# An antibody Fv against a Eubacteriales DNA ligase

The starting design is an antibody Fv: VH: QITLKESGPTLVKPTQTLTLTCTVSGFSHNHAEYHWIRQPPGKALEWLGVIHPSGVPTYNAAFMSRLTITKDNSKNQVVLTMNNMDPVDTATYYCARDEGPEGALDYWGQGTLVTVSS VL: DIQMTQSPSSLSASVGDRVTITCKASQDIEDVLAWYQQKPGKAPKLLIYDASNRETGVPDRFSGSGYGTDFTFTISSLQPEDIATYFCQQQDSYTWTFGQGTKLEIK

Its target is a DNA ligase from Eubacteriales, possibly a single domain of it: MLKQPERESRNVNDFFYEMEGRQIQKMNKVLAGVELTKAEERTLMWLAGWEESTVDHLLSVIEKTARIRAEKKGGYAHK

All structures and binding outcomes here are computed predictions, and none comes from an assay. Numbering runs sequentially along each chain, not by an antibody scheme. Binder residues are marked HC (heavy chain) or LC (light chain), and unmarked residues are the target's.

CDR-H2 lies across a largely hydrophobic patch of F15, F16, M19 and W50, with backbone hydrogen bonds from HC S54 to G49 and HC Y59 to N13. In CDR-H3, HC P101 rests against W46. In CDR-L1, LC E30 and LC D31 form salt bridges at the basic K38 and R42 patch, while LC Y94 in CDR-L3 reaches P5, F16, Y17 and E20. Each mutant is built on and compared with the baseline, the best design so far.

1. HC T58->I, LC D31->E and LC Q91->T replace a threonine against N13, an aspartate paired with R42 and a glutamine with no lasting contact. For this mutant, the interface is predicted to bind much worse. No reliable pose emerges to explain why, and the starting design remains the baseline.

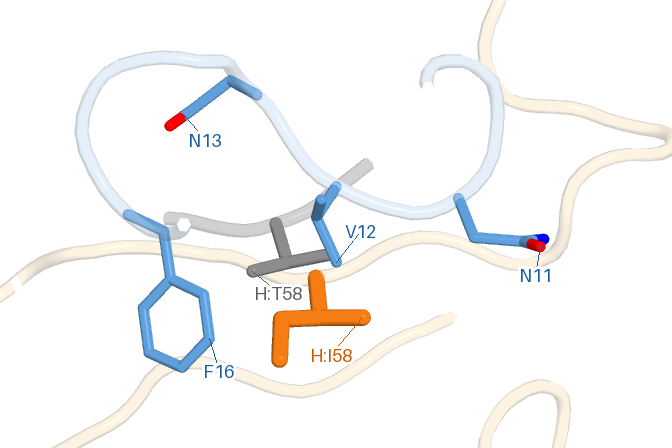
HC T58->I, with the old side chain gray, the new one orange, and target N11, V12, N13 and F16 blue. These views use one predicted model apiece and draw its polar contacts as dashes; the text counts only contacts that most of the models share.

2. HC T58->F changes the N13 contact, and LC Y94->N removes the ring that meets P5, F16 and Y17 and hydrogen-bonds to E20. The binder's modelled hold is about unchanged, and neither swap is kept. HC F58 spans N13, F16 and Y17, while LC N94 retains only F16. A gain at one site may offset a loss at the other.

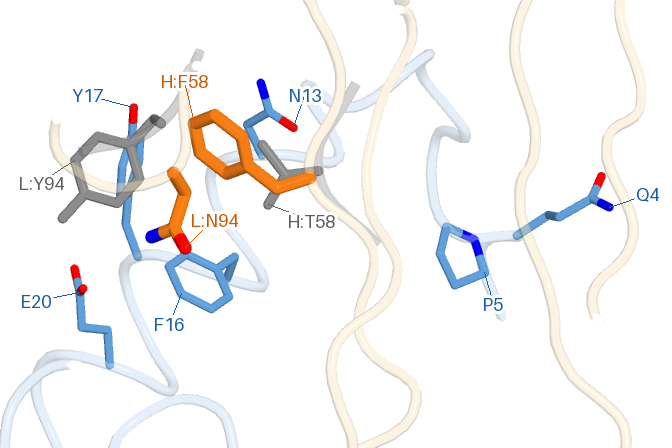
LC Y94->N and HC T58->F beside target P5, N13, F16, Y17 and E20.

3. HC S54->A trims a serine that lies against M19 and W50 and bonds to G49. With it come HC T58->L, at N13, and LC N53->T, off the interface in CDR-L2. The result is a tighter predicted binder, and all three swaps enter the baseline. HC A54 gives up the hydroxyl's hydrogen bond but keeps the backbone one, and HC L58 adds F16 and Y17. Nearby, HC H52 gains G49, HC V56 gains M19 and HC Y59 gains V12. Leucine covering the aromatic rings plausibly helps, though no swap is tested alone.

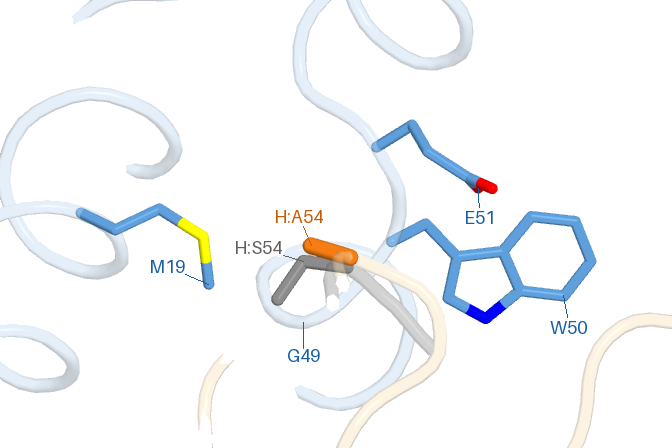
HC S54->A among target M19, G49, W50 and E51.

4. HC H52->N, HC V56->L and HC L58->I alter three residues around F16, which between them also touch N13, F15, Y17, M19 and G49. According to the prediction, they make the binder much worse at holding the target. HC N52 bonds to the G49 backbone, but F15 and Y17 slip from the other two, and HC A54 loses M19, G49 and W50. The altered branching may unseat the loop.

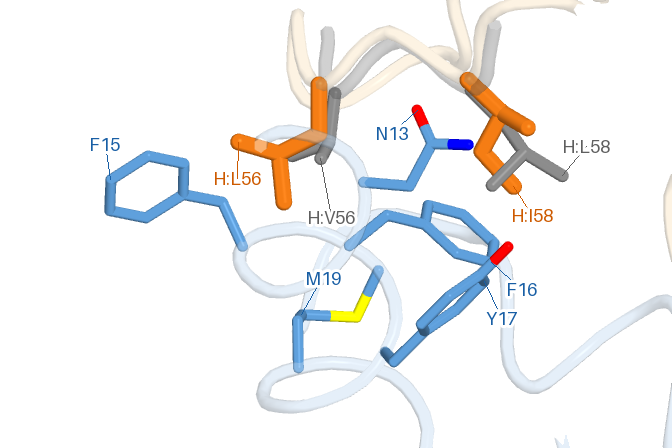
HC V56->L and HC L58->I with target N13, F15, F16, Y17 and M19.

5. HC E33->M changes a CDR-H1 residue grazing W46, HC A54->E enlarges the alanine at M19, G49 and W50, and LC Y94->F removes the hydroxyl bonded to E20. Together they greatly weaken computed binding. HC E54 touches only E51, and LC F94 now meets F16, W46 and G49. The pose appears to shift, perhaps because glutamate cannot fit where alanine sits.

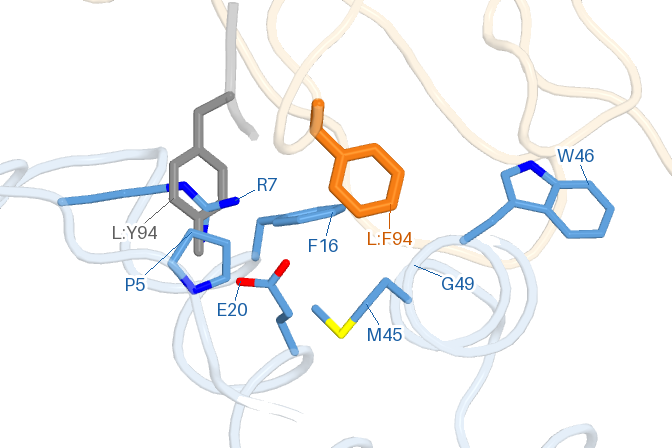
LC Y94->F with target P5, R7, F16, E20, W46 and G49.

6. HC A54->N and HC L58->I change the residues at G49 and at F16 and Y17, while LC Q91->V changes one with no regular partner. This interface is predicted to bind far worse. HC N54 bonds to the G49 and W50 backbone but leaves M19, HC I58 keeps leucine's partners, and LC Y94 loses P5 and R7. The added hydrogen bonds may not repay the cost of burying a polar amide.

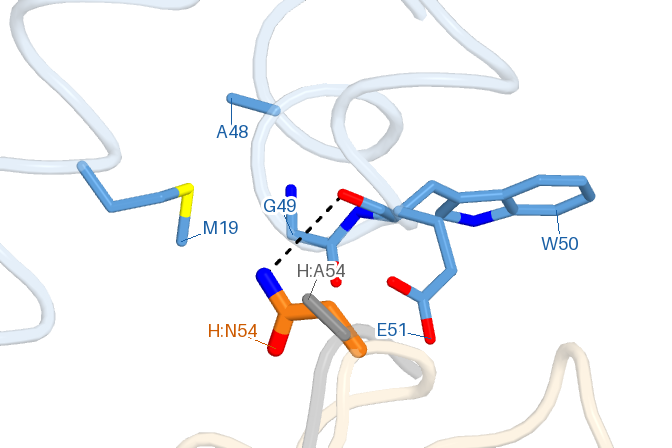
HC A54->N beside target M19, G49, W50 and E51.

7. HC E33->W puts a large ring at the edge of W46, and HC Y59->T shortens the residue that touches V12 and bonds to N13. The expected hold is much weaker. The complex cannot be placed with confidence, so the two effects stay unresolved.

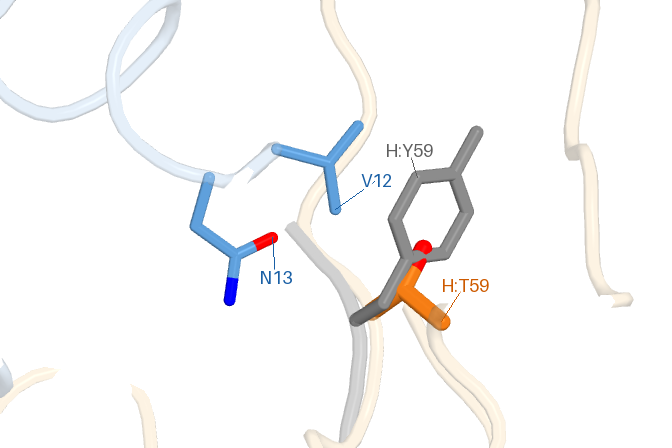
HC Y59->T, overlaid on the baseline pose, near target V12 and N13.

8. HC A54->R, HC V56->L and HC L58->I replace the aliphatic row covering F15, F16, Y17, M19 and W50. The mutant is modelled as a far looser binder than the baseline. HC R54 reaches only E51, the other two keep only F16, and HC P53 loses W50. Arginine's bulk may lever CDR-H2 off the patch.

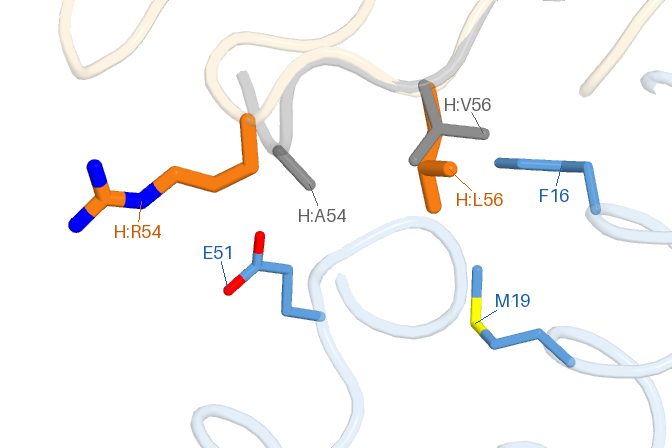
HC A54->R and HC V56->L near target F16, M19 and E51, with the baseline overlaid on the mutant's pose.

9. HC H52->M and HC A54->Q change two neighbours of G49, and HC P101->S replaces the proline against R42, T43 and W46. The prediction makes this binder much worse at holding the target. There is no dependable pose, so crowding in CDR-H2 and a floppier CDR-H3 are only guesses.

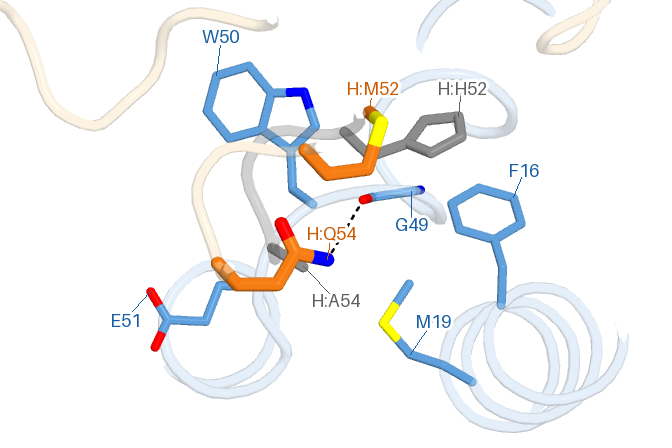
HC A54->Q and HC H52->M with target F16, M19, G49 and W50.

10. LC E30->D shortens the acid paired with K38 and R42, and LC D31->L removes a second charge at R42. The swaps leave predicted binding about as it is and are not kept. Both new residues merely brush the target, while LC Y67 hydrogen-bonds to K38 and the HC P101 backbone to R42. These bonds may compensate, or the salt bridges may be worth little, as is common near solvent.

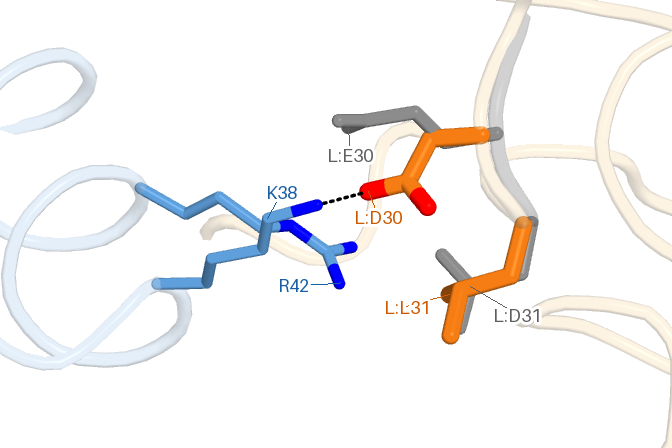
LC E30->D and LC D31->L facing target K38 and R42.

11. HC A54->L, HC P101->N and LC Y94->F alter the contacts at G49, W46 and E20, respectively. The computed interface binds much worse. No trustworthy pose results, but the outcome fits a size limit at HC position 54 that applies even to hydrophobic side chains.

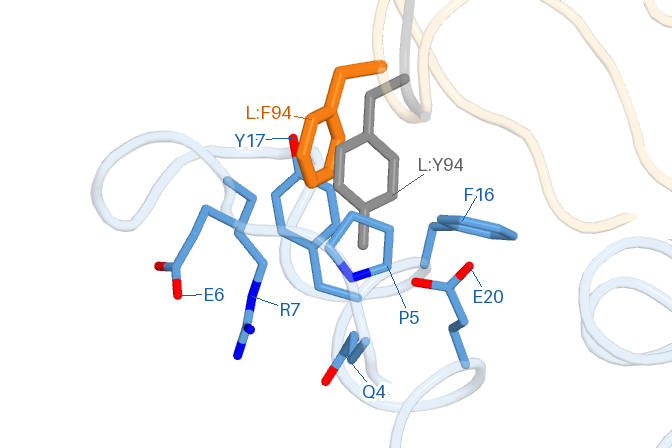
LC Y94->F, overlaid on the baseline pose, with target P5, R7, F16, Y17 and E20.

12. HC P57->R replaces a proline that skims N13 and F16, and HC Y59->F takes the hydroxyl off the ring beside V12. The predicted hold is far weaker. The mutant finds no convincing pose. Proline restricts the backbone, so it may shape CDR-H2 despite its slight contact.

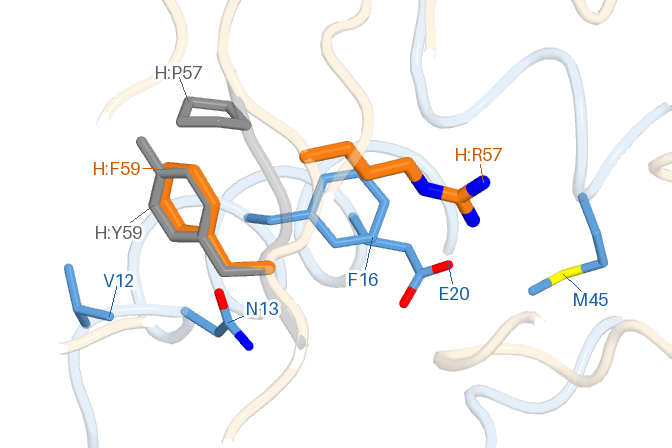
HC Y59->F and HC P57->R, overlaid on the baseline pose, near target V12, N13 and F16.

13. HC H52->N changes the histidine against F16 and G49, and HC D98->V replaces a CDR-H3 acid with no consistent contact. The result is a tighter predicted binder, and both swaps join the baseline. HC N52 keeps both partners, and HC V98 meets W46. HC P53 gains G49 and HC A54 gains E51, while CDR-L3 lets go of P5 and R7. A nonpolar side chain against tryptophan is a plausible gain, though the swaps are not separated. HC H52->N also appears in mutant 4, so it probably does not explain that loss alone.

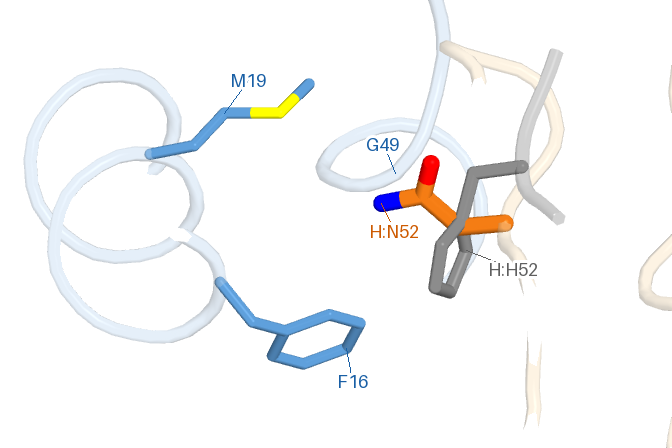
HC H52->N beside target F16, M19 and G49.

14. HC N30->T changes a CDR-H1 residue off the interface, and HC E99->G removes a side chain at the fringe of W46. By the prediction, the binder is hardly better or worse at holding the target, and the baseline stands. Contacts are unchanged, suggesting that neither side chain contributes much.

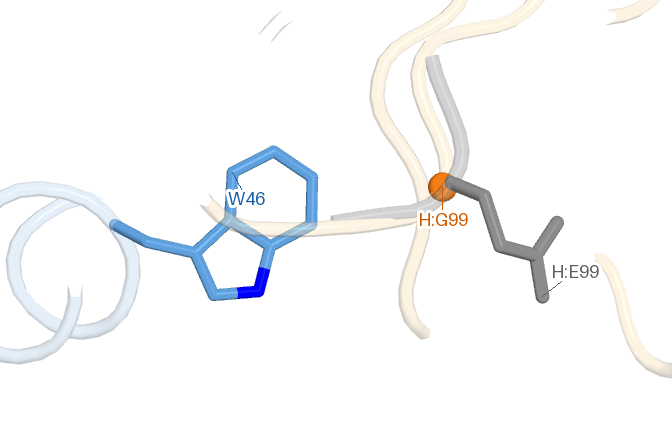
HC E99->G next to target W46.

15. HC V56->L lengthens the valine on F15, F16 and M19, while HC Y34->V and LC V32->Y change residues without stable contacts. The swaps leave modelled binding roughly as it is and are not carried forward. HC L56 loses F15, LC Y32 lies against K38 and R42, and the HC P101 backbone bonds to R42. Leucine seems tolerable here, although the new contacts could mask a cost.

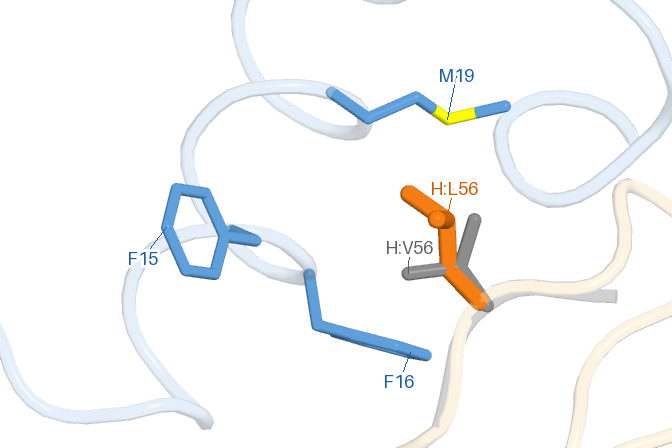
HC V56->L against target F15, F16 and M19.

16. HC P57->T and HC G100->F replace residues in faint contact with V12 and F16 and with W46, respectively, and HC P101->N removes the ring on R42, T43 and W46. This interface is expected to bind far worse. Its pose is too uncertain to read. Proline and glycine both govern backbone shape, so either loop may be distorted.

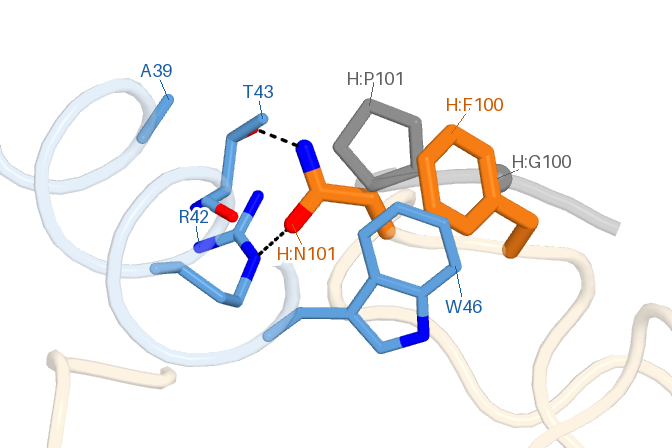
HC P101->N and HC G100->F with target A39, R42, T43 and W46.

17. HC H31->D, HC N52->S and HC Y59->K change the residues on W50, on F16 and G49, and on V12. The computed hold is much weaker. HC D31 still meets W50, but HC S52 loses F16, HC K59 loses V12 and the framework's HC M64 loses N11. New hydrogen bonds from HC S52 to G49 and LC Y94 to E20 apparently cannot replace that packing.

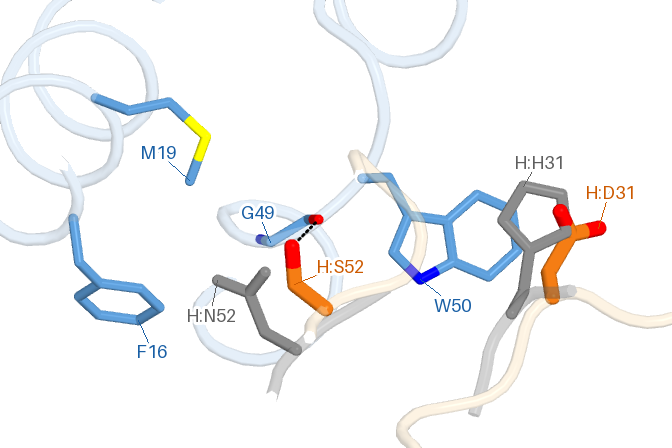
HC N52->S and HC H31->D with target F16, M19, G49 and W50.

18. HC V56->I enlarges the valine on F15, F16 and M19, and HC P57->L replaces the proline grazing V12 and F16. The mutant is predicted to be a far looser binder than the baseline. It has no reliable pose, like the other mutants lacking HC P57, which suggests a structural role for that proline.

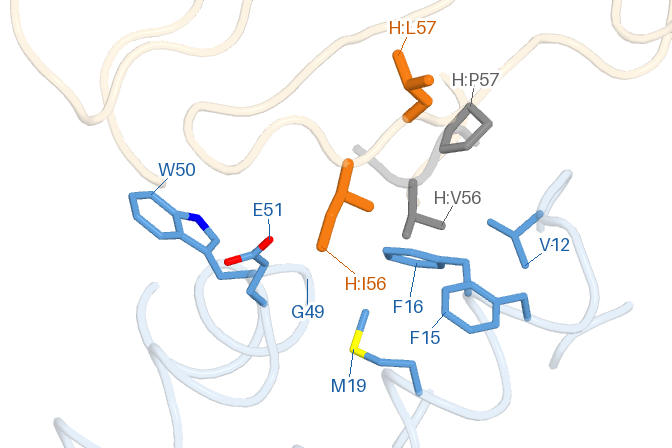
HC V56->I and HC P57->L near target V12, F15, F16 and M19.

The best design overall is mutant 13, carrying HC H52->N, HC S54->A, HC T58->L, HC D98->V and LC N53->T. It is predicted to bind better than the start, with moderate confidence in its modelled interface.

Final sequence: VH: QITLKESGPTLVKPTQTLTLTCTVSGFSHNHAEYHWIRQPPGKALEWLGVINPAGVPLYNAAFMSRLTITKDNSKNQVVLTMNNMDPVDTATYYCARVEGPEGALDYWGQGTLVTVSS VL: DIQMTQSPSSLSASVGDRVTITCKASQDIEDVLAWYQQKPGKAPKLLIYDASTRETGVPDRFSGSGYGTDFTFTISSLQPEDIATYFCQQQDSYTWTFGQGTKLEIK

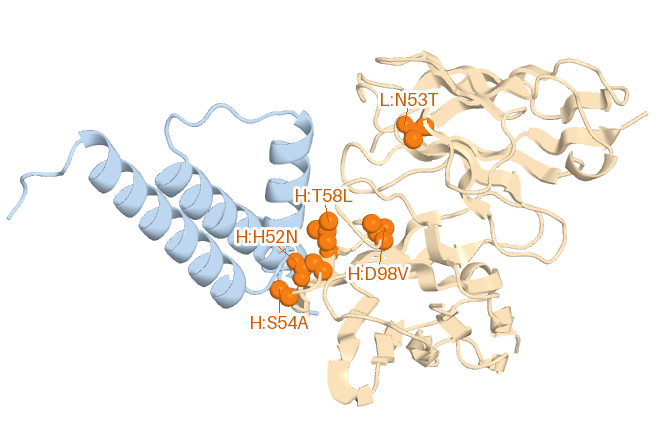
The final complex, with the target pale blue, the binder pale orange and side chains that differ from the start as orange spheres.

Against this target, the predictions favor a close, mostly nonpolar fit by CDR-H2. That means a small residue such as HC A54 beside M19, HC V56 on F15, F16 and M19, and HC L58 over F16 and Y17. HC N52 fits between F16 and G49, HC Y59 covers V12, and backbone hydrogen bonds to G49 and N13 pin the loop. The favored design also sets compact nonpolar residues, HC V98 and HC P101, against W46. The light chain looks more adaptable: its final salt bridges join LC D31 to K38 and LC D50 to R42, but the original CDR-L1 bridges can go with little predicted change.

The predictions disfavor mutants with anything larger than serine at HC position 54, isoleucine at HC position 58, or a replacement for HC P57, HC Y59 or HC P101. Swaps at HC E33 and LC Q91, and LC Y94->F, likewise appear only in much weaker predicted binders. Each of these comes with other swaps, so individual blame is an inference. Along CDR-H2, the predictions favor keeping hydrophobic packing over trading it for extra hydrogen bonds.